Edits to an antibody Fv against a Sphingomonas YdhG-like protein

An arginine on the first helix of the target sits where the heavy (VH) and light (VL) variable domains of the starting antibody meet, and both reach it. The target is a YdhG-like domain-containing protein from an unclassified Sphingomonas. All structures and binding outcomes here come from computation, not from measurement.

Target sequence: MSEADWRDAVIERVRQLIRAADPAVVETVKWKKPSNPAGVPVWERGGILCTGETYKDKVKLTFAQGAALPDPAGLFNASLDAGTRRAIDLREGDALDEQAFATLIRAAVAQNLASGAA

Starting design: VH: EVQLVESGGGLVQPGGSLRLSCAASGFTLSDYIIHWVRQAPGKGLEWVAYIYTSSRLTSYADSVKGRFTISADTSKNTAYLQMNSLRAEDTAVYYCARGEASYGGYSGNYFDYWGQGTLVTVSS VL: DIQMTQSPSSLSASVGDRVTITCRASQSIGNNLAWYQQKPGKAPKLLIYSASTLQSGVPSRFSGSRSGTDFTLTISSLQPEDFATYYCQQMTLSFRLTFGQGTKVEIK

This is the structural model for those sequences.
């Protein structure tokens, strides 16, 4: 077994944290293309919660309605000027406040379910 | 009863090779992340490598990368550390420890069980 | 990777004393910190995980706390069996580990 890419390990940890925060969240893969045949993991409940894009030097977690979410721990560090989106850029060797992240995921679920209620 | 038992340590000359085993009982090895941590005599703990078989993930400390290979045989519920091109600074007690793979919150951030360790001495 | 700076490197205290040991992380790790006790000739033993949660079977005189990137292990009333070396530990998002340098606690 060869040494795994650190970005794959980050995505696996994020998957674990999202599943623990809300087991009803569904992971799908979107935007497969020849330059990225594996596609992008997308986490959904009542719509898209966030996506996990892999770049050369980072993993970017983009929250579709991030601007509407409380973030008292200051997890968002990218897309801060965007109208609706916010992002978390994670670089090699980074840690994350995992309890705060779980809380953010639950807030994103609540936001989606409230806006999609029918 | 959860147990981890290391074996395979011993005296080896510089440049030599040795394979350590970490036999797990009381749990299924592939449900957990298995780490090797070493401790040189009189020194602190140093992480060496991990294997997370269910996700096909491995990683190594910079000090051992290219010389050590971690693997597992899930049918034997055992992890291995193949150590090649050994140096005097690799002399240590080598522990294996488990971290939760099936994460229910924050449990994968720590080691609830450790083996008793196996001594590797690299000396001419 | 994240560096854990542990202090002091050693200390001496009397039975009954309150002992504090600190670790500082080089960046925010949330509550993602564990404390271990290691007695001579033995494997490390988990004391505290998630910064402040006491592992089952660990005496209540042990506690952990966090202030930002500073973490504290406290022994409220030191006992003779608490002679040991203590380590803090964190894990990155890629499952890589860092330990503090250790604190040796000696009983007077």
């Amino acid at each position: 077994m060869s040494e795994a890419d650190w970005r794959d390990a980050v995505i696996e940890r994020v998957r674990q944290l999202i599943r623990a925060a809300d087991p009803a969240v569904v992971e799908t893969v979107k935007w497969k293309k020849p330059s990225n045949p594996a596609g992008v993991p997308v986490w959904e409940r009542g719509g898209i919660l966030c996506t996990g894009e892999t770049y050369k030097d980072k993993v970017k977690l983009t929250f579709a309605q991030g601007a509407a979410l409380p973030d008292p721990a200051g997890l968002f560090n990218a897309s801060l000027d965007a109208g609706t989106r916010r992002a978390i850029d994670l670089r090699e060797g980074d840690a994350l406040d995992e309890q705060a992240f779980a809380t953010l995921i639950r807030a994103a679920v609540a936001q989606n379910l409230a806006s999609g209620a029918a | 009863e959860v147990q981890l038992v290391e074996s395979g340590g011993g005296l080896v000359q510089p440049g030599g090779s040795l394979r350590l085993s970490c036999a797990a009982s009381g749990f299924t090895l592939s449900d957990y992340i298995i780490h090797w941590v070493r401790q040189a005599p009189g020194k602190g703990l140093e992480w060496v490598a991990y294997i997370y078989t269910s996700s096909r993930l491995t990683s190594y400390a910079d000090s051992v990368k290219g010389r050590f290979t971690i693997s597992a045989d899930t049918s034997k519920n055992t992890a291995y550390l193949q150590m090649n091109s050994l140096r005097a600074e690799d002399t240590a007690v080598y522990y294996c420890a488990r971290g939760e793979a099936s994460y229910g919150g924050y449990s994968g951030n720590y080691f609830d069980y450790w083996g008793q360790g196996t001594l590797v001495t690299v000396s001419s | 990777d994240i560096q854990m700076t542990q202090s002091p490197s050693s200390l001496s205290a009397s039975v009954g004393d309150r002992v504090t040991i600190t670790c500082r992380a080089s960046q925010s790790i949330g509550n993602n910190l564990a404390w271990y006790q290691q007695k001579p000739g033995k494997a490390p033993k988990l004391l505290i995980y998630s910064a402040s949660t006491l592992q089952s079977g660990v005496p209540s005189r042990f506690s952990g706390s966090r202030s930002g990137t500073d973490f504290t292990l406290t022994i409220s009333s030191l006992q003779p069996e608490d002679f040991a070396t203590y380590y803090c530990q964190q894990m990155t998002l890629s499952f890589r580990l860092t330990f503090g340098q250790g604190t040796k606690v000696e009983i007077k």

Numbering is sequential along each chain, and residues without a VH or VL label belong to the target. Besides that arginine, R13, the site includes the N-terminal tail, the helix face from D8 to A20, and the stretch from G93 to Q99. Each variant is built on and compared with the reference, the best design so far.

The first variant carries VH S107->I, at a CDR-H3 serine with no lasting target contact. One would expect it to bind far more weakly than the reference. No reliable pose emerges, and the serine's contacts offer no explanation.

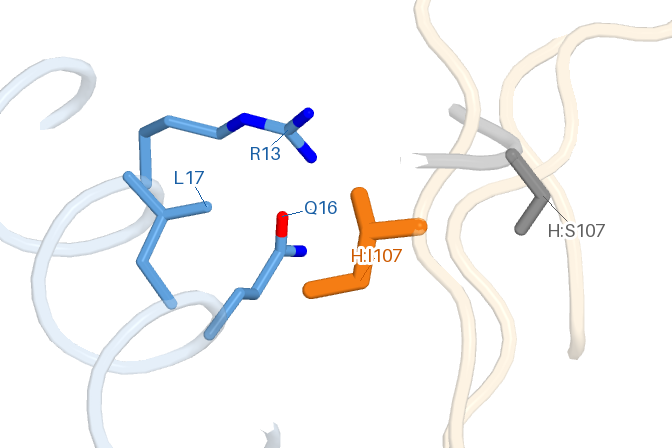
VH S107->I near R13, Q16 and L17, with the old side chain gray, the new one orange and target residues blue. These views use one predicted model apiece and draw its polar contacts as dashes; the text counts only contacts that most of the models share.

VL Q90->W replaces a CDR-L3 glutamine that also lacks a steady contact. After this edit, the predicted affinity is much lower. The complex cannot be placed with confidence, perhaps because the large indole disturbs the base of a loop whose tip meets the target.

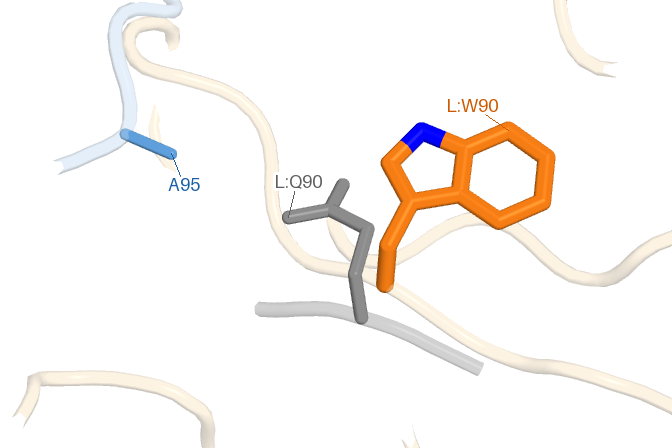
VL Q90->W near A95.

VL T92->S removes a methyl group from a CDR-L3 threonine lying against G93. Once it is made, the binder is predicted to grip far more loosely. The pose becomes uncertain, which suggests that serine is too small to support this part of the loop.

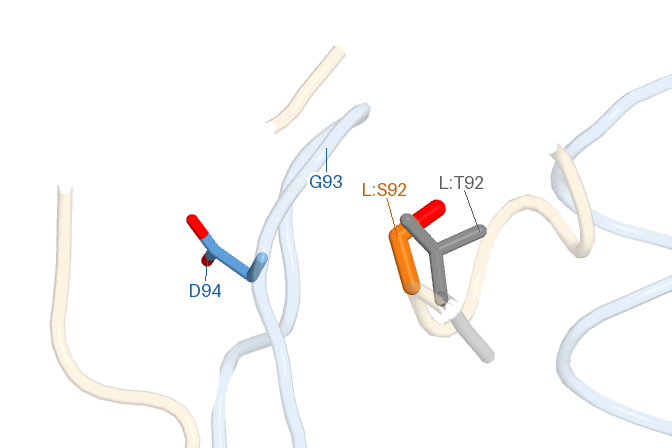
VL T92->S beside G93 and D94.

VH Y106->D exchanges a CDR-H3 ring resting on Q99 for a short acid. The variant is expected to bind much more weakly, and it has no dependable pose. Losing the ring may be the cause, possibly aggravated by placing a negative charge near D97 and E98.

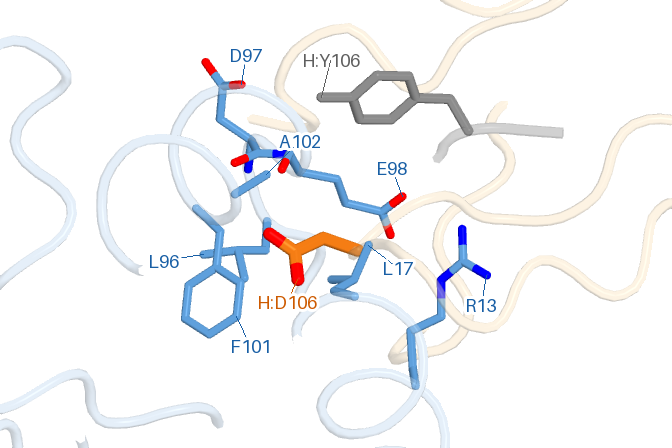
VH Y106->D with R13, L17, D97 and E98.

The next variant combines VH Y52->W, VH Y106->K and VL S94->V. The first tyrosine hydrogen-bonds to Q16, the second lies on Q99, and the serine grazes W6, A9 and V10. After these edits, the computed affinity is far lower. No pose is credible, and although two established contacts are altered, no single edit can be blamed.

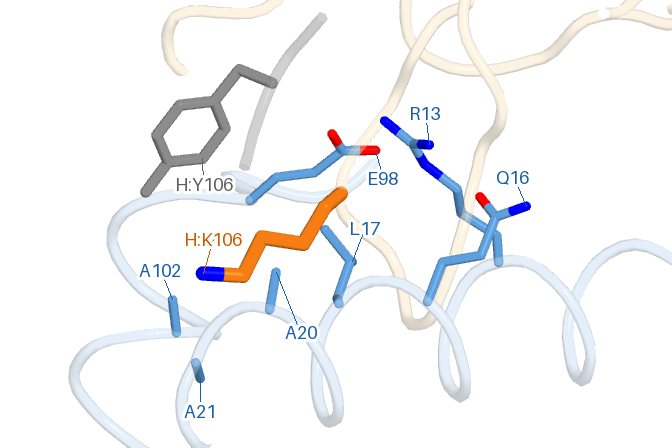
VH Y106->K with R13, Q16, L17 and E98.

VH L57->I changes a CDR-H2 leucine packed against D8, A9 and E12. With isoleucine in place, the modelled grip is much looser and the binding geometry is unresolved. The two side chains are equal in size, so branching next to the backbone probably fits this helix surface poorly.

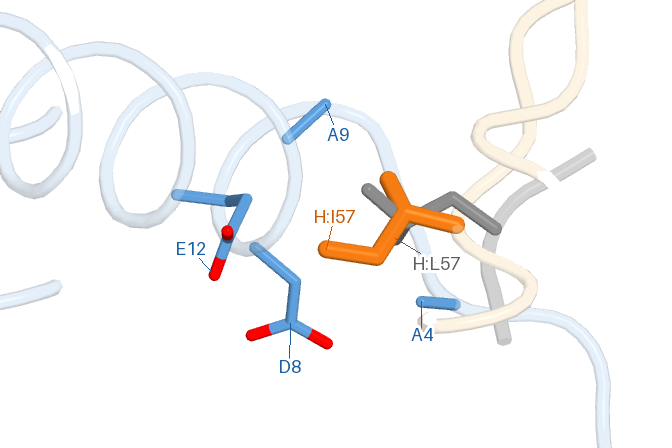
VH L57->I against A4, D8, A9 and E12.

VH G104->I, VL S28->I and VL I29->F are made together. The glycine brushes A20, the serine brushes A95, and the isoleucine sits against A95. One would expect far weaker binding from this variant, which yields no trustworthy pose. All three edits add bulk close to the target, so crowding is plausible, though its source is unclear.

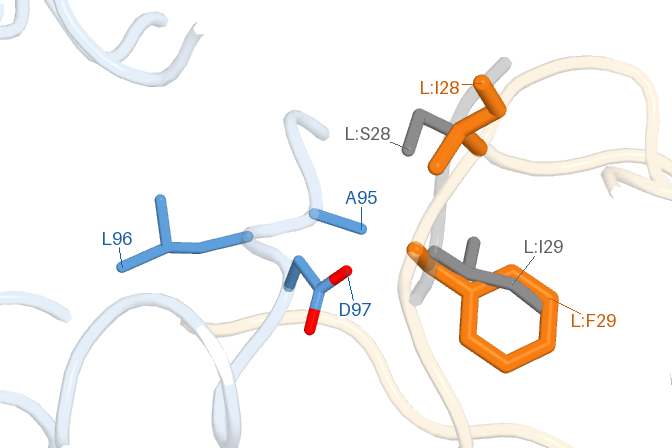
VL I29->F and VL S28->I beside A95, L96 and D97.

Another variant carries VH Y50->H, VH S59->L and VH Y103->E. The original residues make only glancing contacts: VH Y50 with A9, VH S59 with E3, and VH Y103 with R13, L17 and A20. After the edits, the predicted affinity is much lower. The pose is again uncertain, and such light contacts do not reveal why.

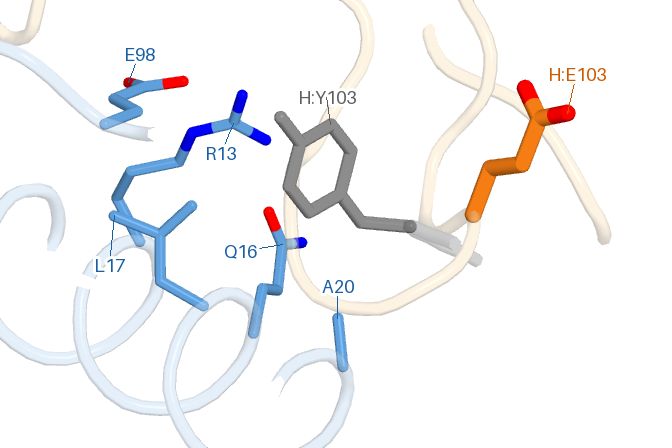
VH Y103->E with R13, Q16, L17, A20 and E98.

VH S55->A removes the hydroxyl of a CDR-H2 serine that both hydrogen-bonds to E12 and lies against it. Once the edit is made, the binder is predicted to grip more tightly. Alanine keeps the packing without the bond, which suggests that the bond did not repay the cost of stripping water from two polar groups. This variant becomes the reference.

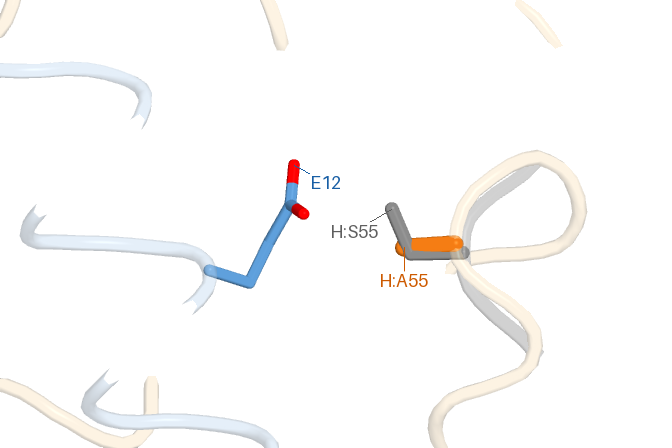
VH S55->A beside E12.

VH A101->V enlarges a CDR-H3 side chain that only skims Q16. The variant is expected to bind about as tightly as the reference. Valine also just skims Q16, so its extra carbons apparently find little to cover, although VH Y52 gains a hydrogen bond to E12. The edit is not kept.

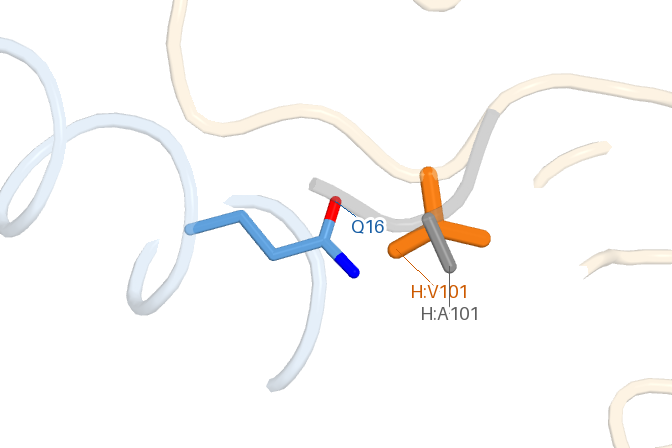
VH A101->V beside Q16.

VH Y52->S shortens the CDR-H2 tyrosine that hydrogen-bonds to Q16. After this edit, the computed affinity is far lower, with no well-defined pose. Serine retains a hydroxyl but probably cannot reach the helix or cover it as the ring does.

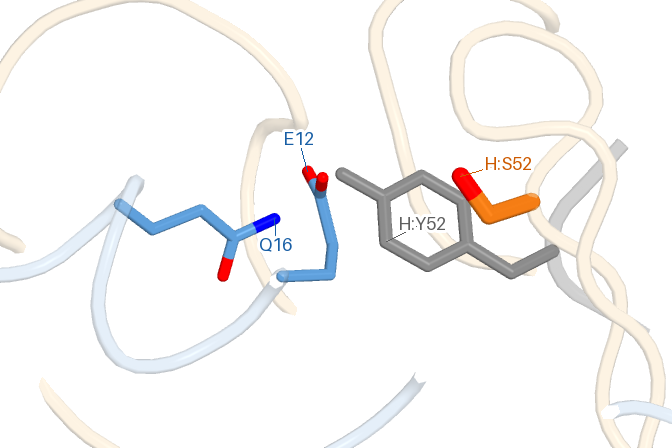
VH Y52->S with E12 and Q16.

VL T92->N alters a threonine that, in the current reference, lightly touches G93 and D94. With asparagine there, the predicted grip is far tighter. The new residue only grazes G93, D94 and A95, but VL L93 now packs against D94, and VH Y52 both bonds to and packs against E12. The benefit therefore looks indirect: asparagine may favor a CDR-L3 shape that seats the Fv better than threonine or serine allows. This variant becomes the reference.

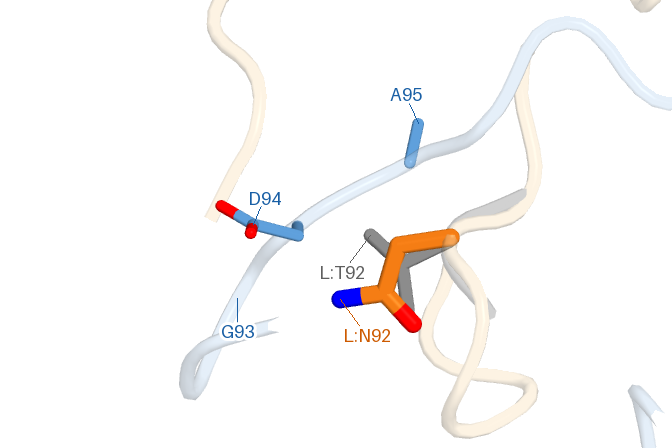
VL T92->N beside G93, D94 and A95.

VH L57->F puts a ring in place of the leucine, which now covers A4, D8, A9 and E12. One would expect binding about as tight as the reference's. Phenylalanine covers the same residues and VH I51 gains contact with M1, while VH Y52 stops packing against E12 and the VH A101 backbone loses a hydrogen bond to Q16. Fit seems to depend more on branching than on size, since phenylalanine, like leucine, is unbranched at its first side-chain carbon. Leucine is retained.

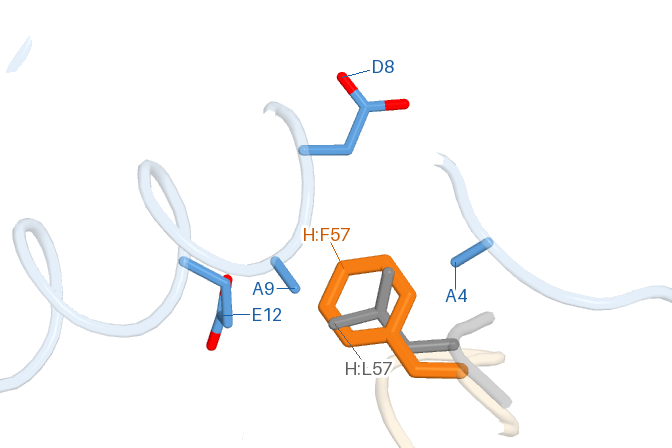
VH L57->F against A4, D8, A9 and E12.

VH Y106->R substitutes a long, positive side chain for the ring on Q99. After this edit, the predicted affinity is much lower. Arginine finds no stable partner and the pose shifts, costing VH Y52 its contacts with E12 and VH A101 its backbone bond to Q16. Since both charges fare badly, the ring itself probably helps hold this arrangement.

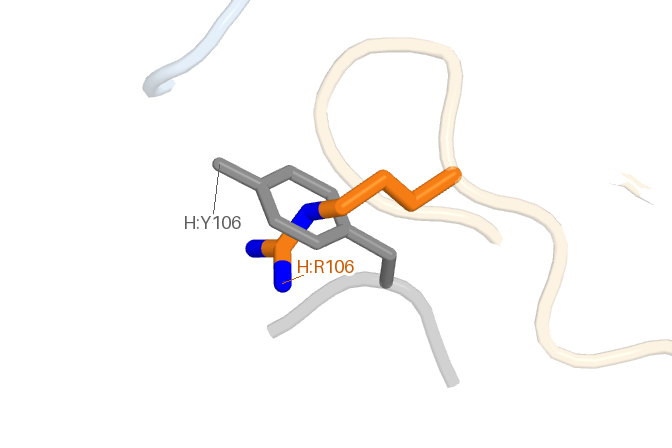
VH Y106->R, with no target residue near enough to draw.

VH S102->Y, VH Y103->R and VH S107->I change CDR-H3 together. VH S102 has no steady contact, VH Y103 now lies against R19 and A20, and VH S107 grazes R13. Once these edits are made, the binder is predicted to grip more tightly. Neither VH Y102 nor VH R103 holds a target contact, but the backbones of VH I107 and VH G104 hydrogen-bond to R13 and R19, respectively. VH Y106 leaves Q99 to pack against and bond to R13, while the bonds from VH Y52 to E12 and VH A101 to Q16 disappear.

The loop appears to settle differently along the helix, and no one edit can take the credit. VH S107->I alone was strongly unfavorable in the starting design, so its effect likely depends on context. All three edits enter the reference.

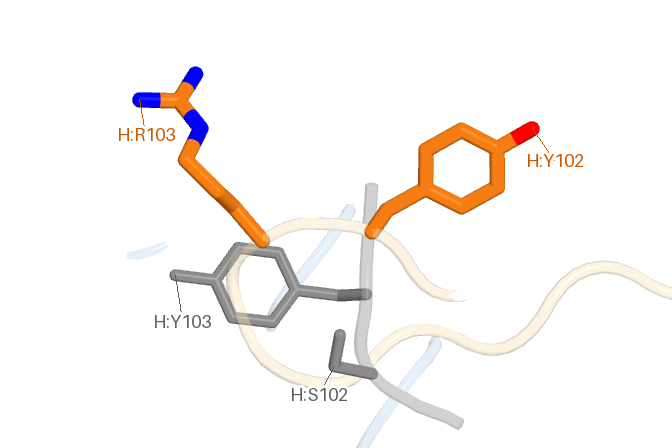
VH Y103->R and VH S102->Y, with no target residue near enough to draw.

VH Y106->T removes the ring that now bonds to R13 and spans R13, Q16, L17 and A20. The variant is expected to bind about as tightly as the reference. Threonine makes no lasting contact, and the backbone bonds of VH G104 and VH I107 are lost. However, VH Y102 moves onto Q16, the VH A101 backbone bonds to R13, and VH T58 bonds to the E3 backbone. The added tyrosine, absent from earlier variants at this position, may compensate for the missing ring. The edit is not kept.

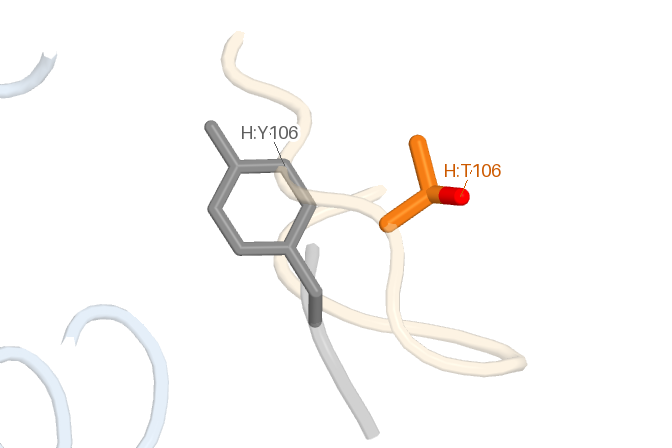
VH Y106->T, with no target residue near enough to draw.

The best design overall carries VH S55->A, VH S102->Y, VH Y103->R, VH S107->I and VL T92->N. It is predicted to bind far more tightly than the starting design, with a confidently modelled interface.

Final design: VH: EVQLVESGGGLVQPGGSLRLSCAASGFTLSDYIIHWVRQAPGKGLEWVAYIYTSARLTSYADSVKGRFTISADTSKNTAYLQMNSLRAEDTAVYYCARGEAYRGGYIGNYFDYWGQGTLVTVSS VL: DIQMTQSPSSLSASVGDRVTITCRASQSIGNNLAWYQQKPGKAPKLLIYSASTLQSGVPSRFSGSRSGTDFTLTISSLQPEDFATYYCQQMNLSFRLTFGQGTKVEIK

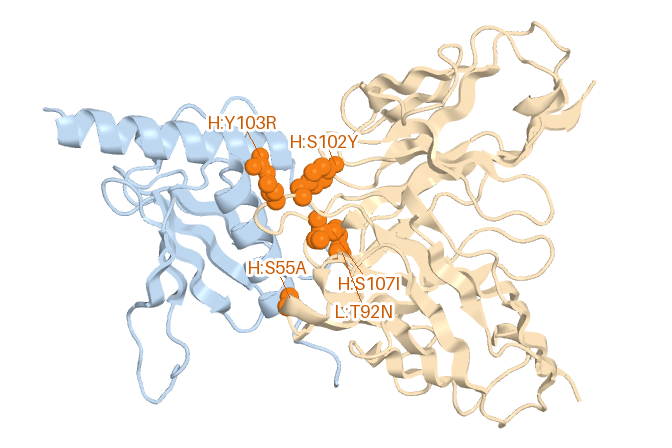
The final complex, with the target pale blue, the binder pale orange and the changed side chains as orange spheres.

The predictions favor a binder that covers the first helix with nonpolar and aromatic side chains: alanine at VH 55 against E12, leucine or phenylalanine at VH 57, and tyrosine at VH 52 bonding to Q16. CDR-H3 appears to need a ring against the target, supplied by VH Y106 or possibly VH Y102, along with backbone bonds to R13. Asparagine is preferred at VL 92, beside the G93 loop. Other anchors were never varied, so their ideal chemistry is unknown: VL L93 bridges R13 and that loop, VL F95 covers the helix, VL N31 and VL N32 bond to Q99 and E98, and VH T58, VH Y60 and VH K65 hold the N-terminal tail.

The predictions argue against serine at VH 52 or VL 92, isoleucine at VH 57, tryptophan at VL 90, and a charged replacement for VH Y106 while it rests on Q99. They also caution against treating a residue with few contacts as free to change, since it may shape the loop that binds.